User: The target is ribosome-binding factor A from the Patescibacteria group.

Target sequence: MIEDNKKREKTITLLKEIAGNFIRFEVDPKYMVTVHNVNVSDSGRKVKYGISVFPKDKEKETLTLLSKKRGEMKKYMKEKTRLGILPHITFEADKSWELEMRIDELLK

Starting minibinder: MSRRRRRLREEERELEEFYNENMRELERRYRRLMRRVRGAEPIPREEAEELLRALEEQLRRYKRDAENNFYFRLRFLRRRRRRSS

Folding the sequences together gives this model.
Amino acid sequence: MIEDNKKREKTITLLKEIAGNFIRFEVDPKYMVTVHNVNVSDSGRKVKYGISVFPKDKEKETLTLLSKKRGEMKKYMKEKTRLGILPHITFEADKSWELEMRIDELLK
Amino acid sequence: MSRRRRRLREEERELEEFYNENMRELERRYRRLMRRVRGAEPIPREEAEELLRALEEQLRRYKRDAENNFYFRLRFLRRRRRRSS
């Protein structure tokens, strides 16, 4: 149980670093893109990246670009890891959702 | 060759300007959120203080990530400029 959590956290850290490096190579340097979180399914076969983009009005465009580059991302992941089965990858906006939502709810 | 080197220097300036603008926007966003929390009468003081601490930590984390990305890209551009001899 504890060993599984440490292994999972190492995997999440690695996946976050890989995505960050890939994005630095593939996305226009005029955009500030940050990987904030990585959600890995219980089976390990799905990985969901939460990212933010600044300026904000470029967020949808960037998410669309990254979605088109999933195959390249998987190829990069295969080259940089020893993962036997490559997960299905998705990218979504991380809107600082938890904190801003909490604030909005409290201020109603 | 000289033209390519000049173009790469222009890319470095654009990257720095973009980074500075995005850092300012990030700070404005978080300062706005903090002002909303500080100005809210309905929020208990202890909860407001917890939210302010969380906002500061999140801002600091985003700034660190943006800085790392900036220096990574800057190093990449400088390496390309040297290679283009």
């Amino acid at each position: 149980m504890i060993e599984d959590n440490k292994k999972r956290e190492k995997t999440i850290t690695l996946l976050k670093e890989i995505a960050g490096n890939f994005i630095r190579f593939e996305v226009d340097p005029k955009y500030m893109v940050t990987v904030h979180n990585v959600n890995v399914s219980d089976s390990g076969r799905k990985v969901k990246y939460g990212i933010s983009v600044f300026p904000k009005d470029k967020e949808k465009e960037t998410l669309t670009l990254l979605s088109k580059k999933r195959g390249e991302m998987k190829k990069y992941m295969k080259e940089k890891t020893r993962l036997g089965i490559l997960p299905h990858i998705t990218f979504e906006a991380d809107k600082s959702w938890e904190l801003e939502m909490r604030i909005d709810e409290l201020l109603k | 060759m000289s033209r390519r080197r000049r173009r790469l220097r222009e890319e470095e300036r654009e990257l720095e300007e973009f980074y500075n603008e995005n850092m300012r926007e990030l700070e404005r966003r978080y300062r706005r959120l903090m002002r909303r929390v500080r100005g809210a009468e309905p929020i208990p003081r202890e909860e407001a203080e917890e939210l302010l601490r969380a906002l500061e930590e999140q801002l600091r984390r985003y700034k660190r990530d943006a800085e790392n990305n900036f220096y990574f890209r800057l190093r990449f551009l400088r390496r390309r400029r040297r290679r283009s001899s």

All structures and effects on binding are computed estimates, untested by experiment.

What do the binder changes Arg4Glu, Asn22His and Pro42Lys do?

Advisor: They are expected to enhance affinity, and this candidate becomes the working design. In the binder's loop, Lys42 hydrogen-bonds to the backbone of target Lys108, where proline has no lasting contact. On helix 1, His22 rests against target Met32 and Phe54 as asparagine does, while position 4 stays off the interface. The new bond may help, but no change is isolated.

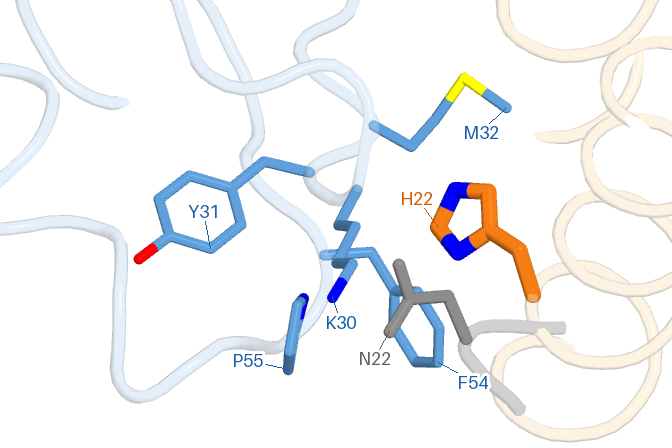
Asn22His near target Met32 and Phe54, with the old side chain gray, the new one orange and target residues blue. The close-ups each come from a single predicted structure, whose polar contacts are dashed; the text follows the consensus of the predictions, so the two can differ.

User: What about Phe18Leu with Ala54Lys?

Advisor: Computed binding goes up sharply, and both are kept. On helix 1, Leu18 retains phenylalanine's contacts with target Lys30, Tyr31, Met32 and Phe54, giving up Pro55. On helix 2, Lys54 still touches target Leu99 but brings positive charge near target Arg102. Binder Asn69 gains a hydrogen bond to target Thr34, so the pair may let the helices settle better.

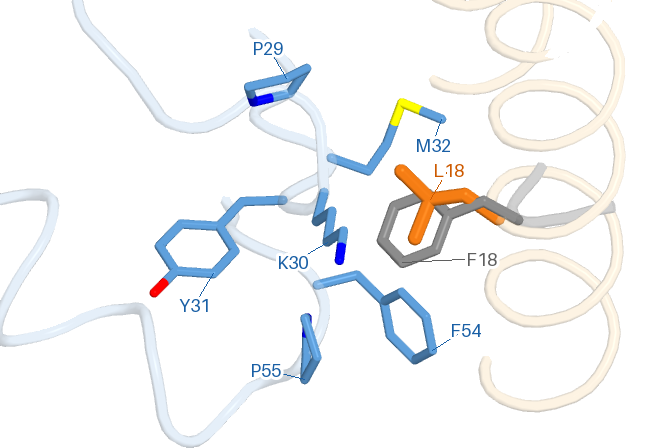
Phe18Leu beside target Lys30, Tyr31, Met32 and Phe54.

User: And Leu55Ile with Arg73Leu?

Advisor: This candidate is far inferior by the score and is dropped. Ile55 keeps leucine's contacts with target Leu99 and Ile103. Further along helix 2, Arg73 hydrogen-bonds to the backbone of target Pro29 and Tyr31, whereas Leu73 only leans on target Arg24. Leucine's side chain cannot donate hydrogen bonds, a likely source of the loss.

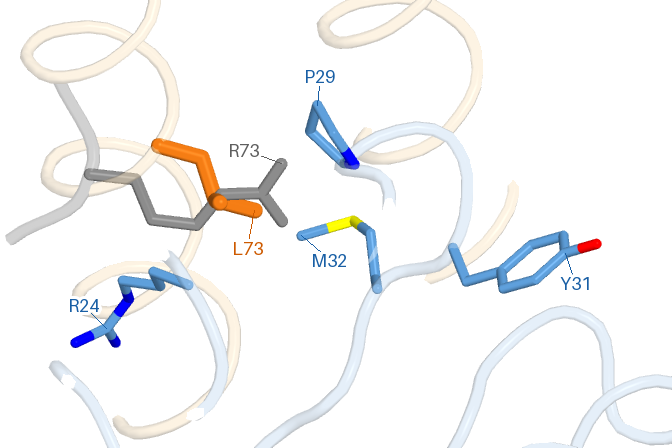
Arg73Leu with target Arg24, Pro29 and Tyr31.

User: How do His22Leu, Arg36Glu and Lys54Ala fare?

Advisor: Computed binding is essentially unchanged, so the working design stays. Leu22 still meets target Met32 and Phe54, and Ala54 still meets target Leu99. Glu36 replaces a salt bridge to target Asp104 with neighboring negative charges. Removing Lys54's charge near target Arg102 might compensate, but the contacts do not clearly explain the tie.

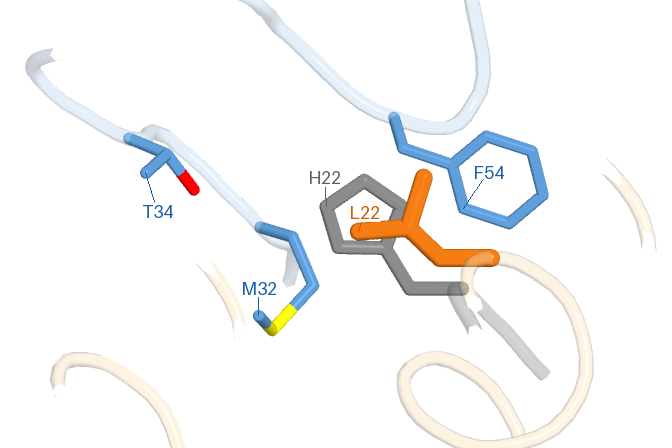
His22Leu near target Met32, Thr34 and Phe54.

User: What follows from Glu21Asp, Ala66Ile and Phe76Asp?

Advisor: They are predicted to boost binding and are carried forward. On helix 2, Ala66 only grazes target Thr34, while the larger isoleucine lies against Thr34 and His36, plausibly filling space over that strand. Asp21 keeps the contact with target Phe54, and Asp76 loses the one with target Arg24. Binder Asp65 also gains a salt bridge to target Lys16.

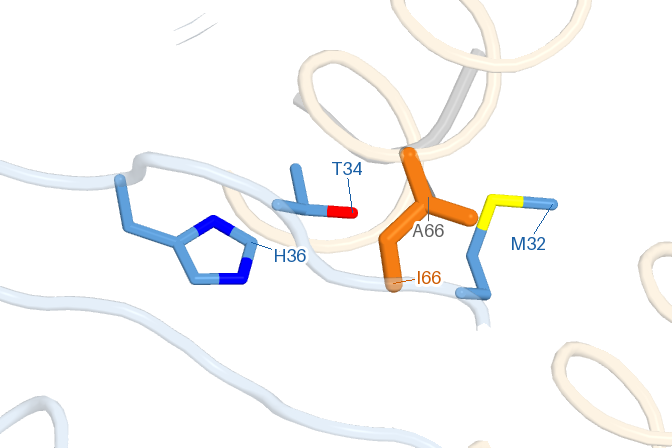
Ala66Ile beside target Met32, Thr34 and His36.

User: What about Tyr30Ala, Leu51Phe and Ile66Phe?

Advisor: Computed binding goes down, and none is kept. Ala30 loses a faint contact with target Ser96, while Phe51 reaches target Leu106 in addition to Arg102 and Ile103. Phe66 leaves target Thr34 and His36 for Met32, which binder His22 no longer touches. The ring may be too bulky for isoleucine's place.

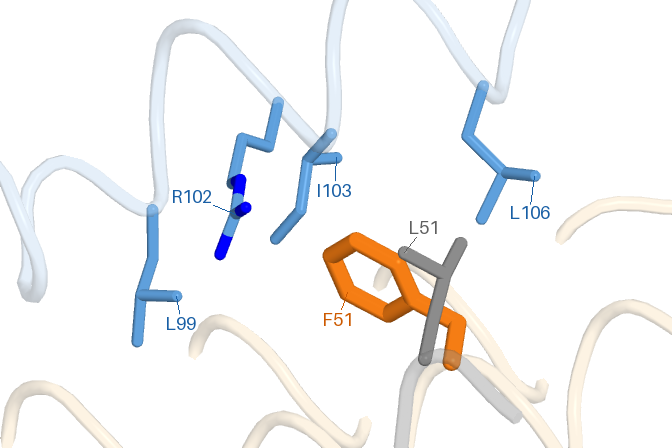
Leu51Phe among target Leu99, Arg102, Ile103 and Leu106.

User: And His22Phe, Lys42Arg and Asp65Tyr?

Advisor: These are expected to reduce affinity greatly and are discarded. The binder cannot be placed reliably, so its new contacts are unknown. In the working design, Asp65 pairs with target Lys16 and hydrogen-bonds to target His36. Bulky, neutral tyrosine cannot keep that salt bridge, though the other changes may matter too.

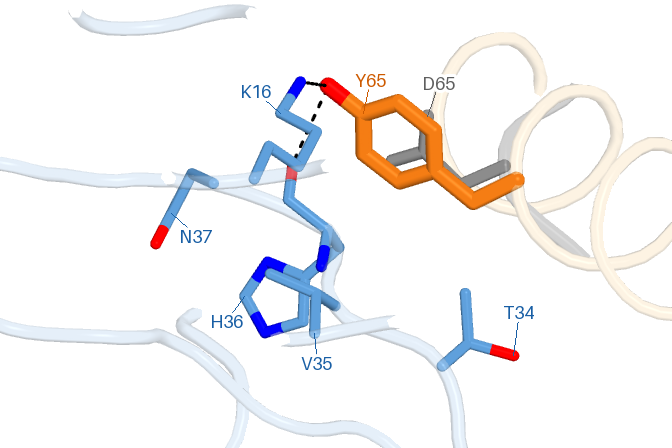
Asp65Tyr with target Lys16, Thr34 and His36.

User: What do Met23Ile, Arg61Lys and Phe72Arg do?

Advisor: The candidate is superior by the score and becomes the working design. Lys61 hydrogen-bonds to the backbone of target His36, where arginine has no stable partner, and binder Tyr62 shifts its hydrogen bond from target Asp94 to the Lys95 backbone. Position 23 stays off the interface, and Arg72 keeps the contact with target Arg24. The backbone bonds may outweigh the like charges now near target Lys16 and Arg24.

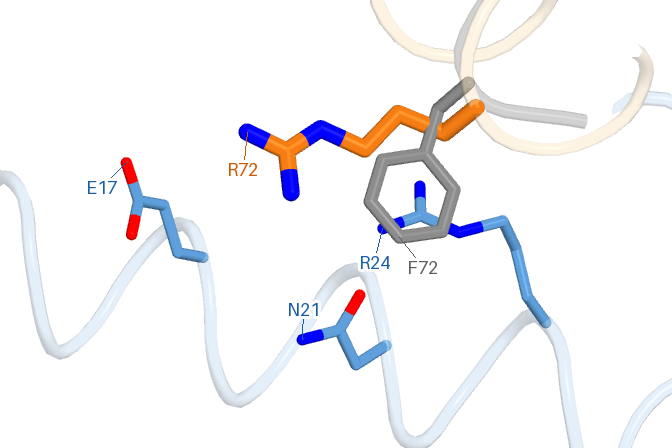
Phe72Arg near target Glu17, Asn21 and Arg24.

User: How about Leu51Gln, Ile66Lys and Arg72Tyr?

Advisor: Computed binding goes down steeply, so the working design stands. No trustworthy arrangement of the complex emerges. Leu51 normally covers target Ile103, and Ile66 covers target Thr34 and His36. Burying polar or charged replacements there could be costly, but that is only an inference.

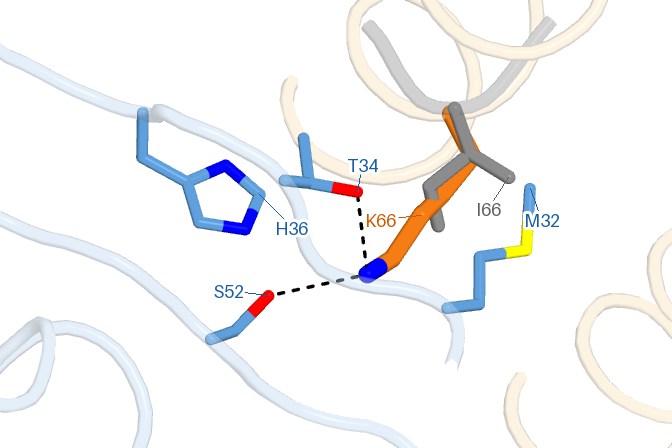
Ile66Lys with target Met32, Thr34, His36 and Ser52.

User: And Asn69His, Arg72Lys and Arg73Glu?

Advisor: They are predicted to diminish binding and are left out. His69 keeps the bond to target Val33's backbone but loses asparagine's bonds to target Arg24 and Thr34. Lys72 and Glu73 both still touch target Arg24, yet Glu73 gives up the backbone bonds to target Pro29 and Tyr31. This thinner polar network on helix 2 probably accounts for the decline.

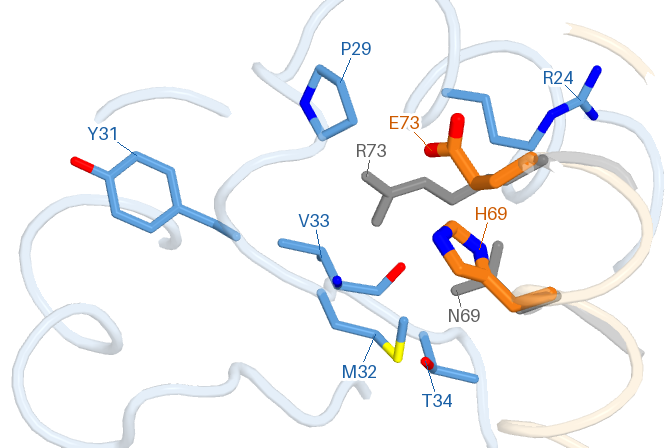
Asn69His and Arg73Glu near target Arg24, Pro29, Tyr31, Val33 and Thr34.

User: What happens with Leu18Trp and Tyr62Leu?

Advisor: The pair is expected to reduce affinity substantially and is not kept. Trp18 bonds to target Lys30's backbone but loses target Tyr31 and Phe54. Tyr62 sits against target His36, Asp94 and Ser96 and bonds to the Lys95 backbone, whereas the shorter Leu62 merely brushes target His36 and Ser52. Either loss of fit could be responsible.

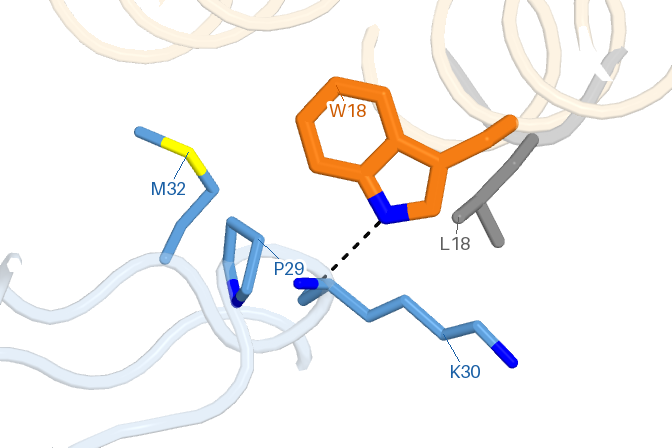
Leu18Trp near target Pro29, Lys30 and Met32, with the old binder overlaid on the new pose.

User: What about Leu18Val, Val37Ile and Lys54Tyr?

Advisor: By the score, this candidate is inferior, and it is set aside. Val18 keeps target Phe54 but no longer reaches Lys30, Tyr31 or Met32. Ile37 and Tyr54 preserve the contacts with target Ile103 and Leu99, respectively, suggesting that the trouble is valine's short reach at position 18.

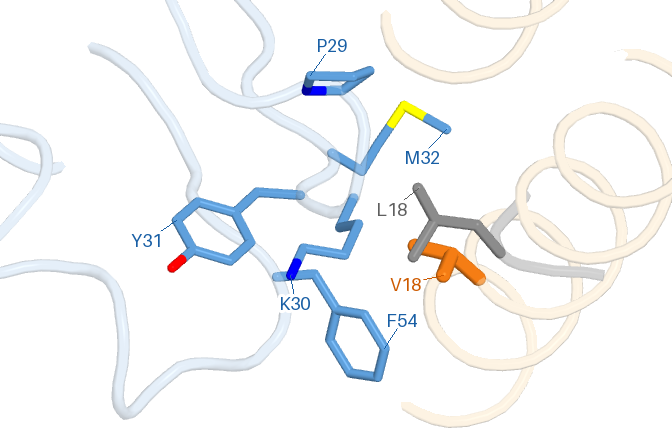
Leu18Val beside target Lys30, Tyr31, Met32 and Phe54.

User: How do Glu25Asp, Arg29Gln and Asn69Arg compare?

Advisor: Computed binding goes down, and they are dropped. Asp25 still touches target Phe54, but neutral Gln29 loses arginine's salt bridge to target Glu100 and hydrogen bond to Ser96. Arg69 bonds to the backbone of target Gly20 and Val33, yet loses the bonds to Thr34 and Arg24 and puts like charge beside the latter. Poorer charge matching is a plausible cause.

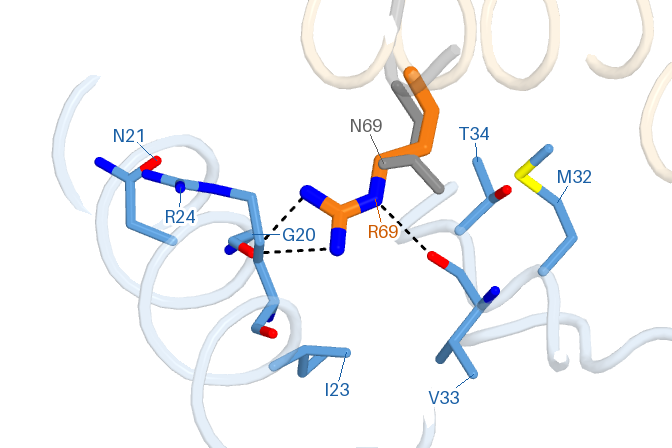
Asn69Arg among target Gly20, Arg24, Val33 and Thr34.

User: And Leu18Phe, Tyr30Leu and Tyr62Lys?

Advisor: This combination is predicted to diminish binding, leaving the working design in place. Phe18 gains target Pro55 but loses Lys30 and Met32, and Leu30 gives up a marginal contact with target Ser96. Lys62 forms a salt bridge to target Asp94 while losing the bond to the Lys95 backbone. The new charge pair apparently cannot offset the losses.

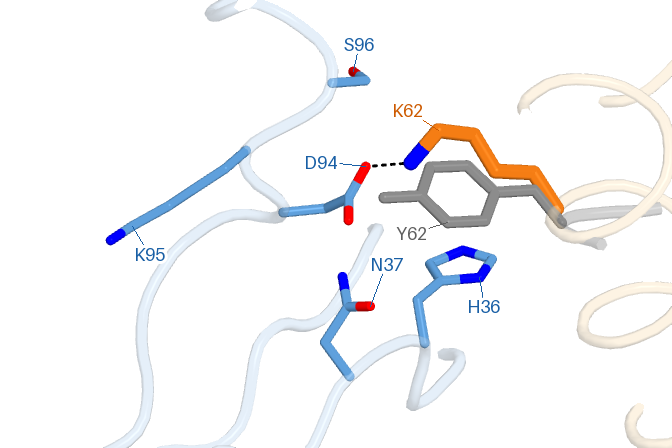
Tyr62Lys with target His36, Asp94, Lys95 and Ser96.

User: What do Tyr30Ile, Val37Ala and Asn69His do?

Advisor: They make the candidate far inferior by the score, and none is retained. Ile30 loses tyrosine's light touch on target Ser96, and the small Ala37 scarcely reaches target Ile103, which valine rests against. His69 again lacks the bonds to target Arg24 and Thr34. Weakening both a hydrophobic patch and a polar one may explain the large drop.

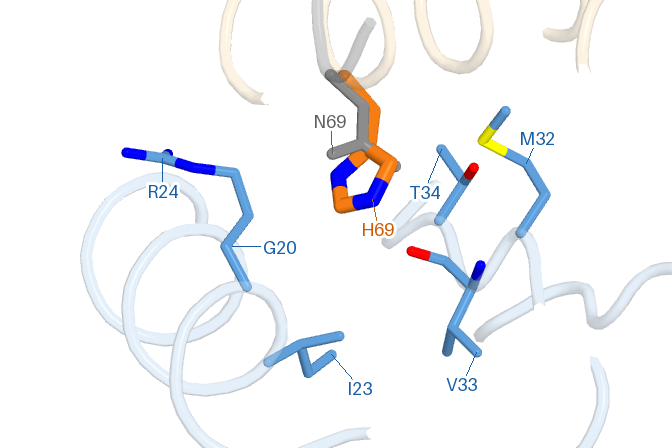
Asn69His near target Arg24, Met32, Val33 and Thr34.

User: What about Lys42Glu, Ile66Val and Arg72Thr?

Advisor: Computed binding holds about level, and the working design stays. Glu42 loses the bond to target Lys108's backbone, and Val66 keeps target Thr34 but not His36. Thr72 touches target Arg24 without arginine's repulsion, which may balance those losses.

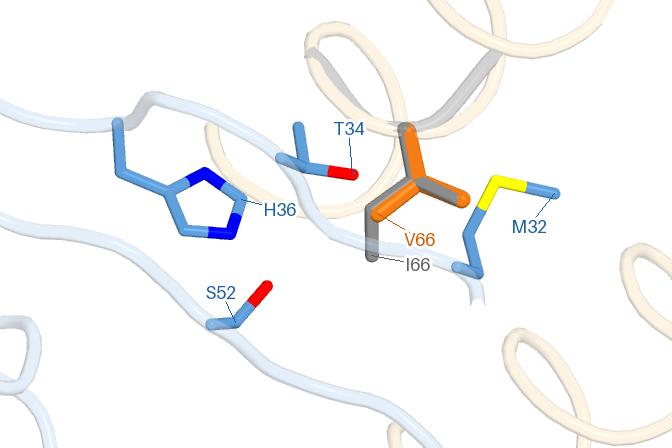
Ile66Val beside target Met32, Thr34 and His36.

User: Which design is best overall?

Advisor: It is the working design reached with Met23Ile, Arg61Lys and Phe72Arg, which also carries Arg4Glu, Phe18Leu, Glu21Asp, Asn22His, Pro42Lys, Ala54Lys, Ala66Ile and Phe76Asp. Its predicted binding is far above the start's, with a confidently modeled interface.

Final sequence: MSRERRRLREEERELEELYNDHIRELERRYRRLMRRVRGAEKIPREEAEELLRKLEEQLRKYKRDIENNFYRRLRDLRRRRRRSS

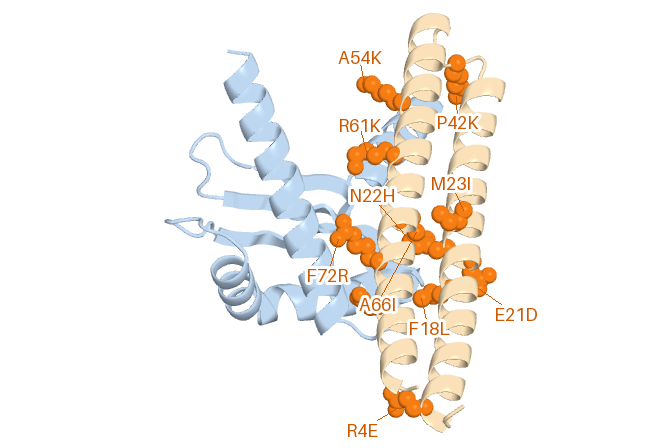
The whole final complex, with the target pale blue, the binder pale orange and side chains that differ from the start as orange spheres.

User: What does this target want from a binder?

Advisor: On helix 1, the predictions favor leucine at position 18, spanning target Lys30 to Met32 and Phe54, and Arg29 opposite target Glu100. Aliphatic side chains at binder positions 37, 51 and 55 cover the target helix around Ile103.

On helix 2, they favor Tyr62 reaching target Lys95's backbone, acidic Asp65 facing target Lys16, and a branched hydrophobic residue at 66 over target Thr34. Binder Asn69 and Arg73 supply hydrogen bonds to the target's strand and preceding loop.

They disfavor aromatics or valine at binder position 18, alanine at 37, phenylalanine or lysine at 66, and replacements that break the hydrogen bonds at 62, 69 and 73. Because the changes come in groups, each preference remains an inference.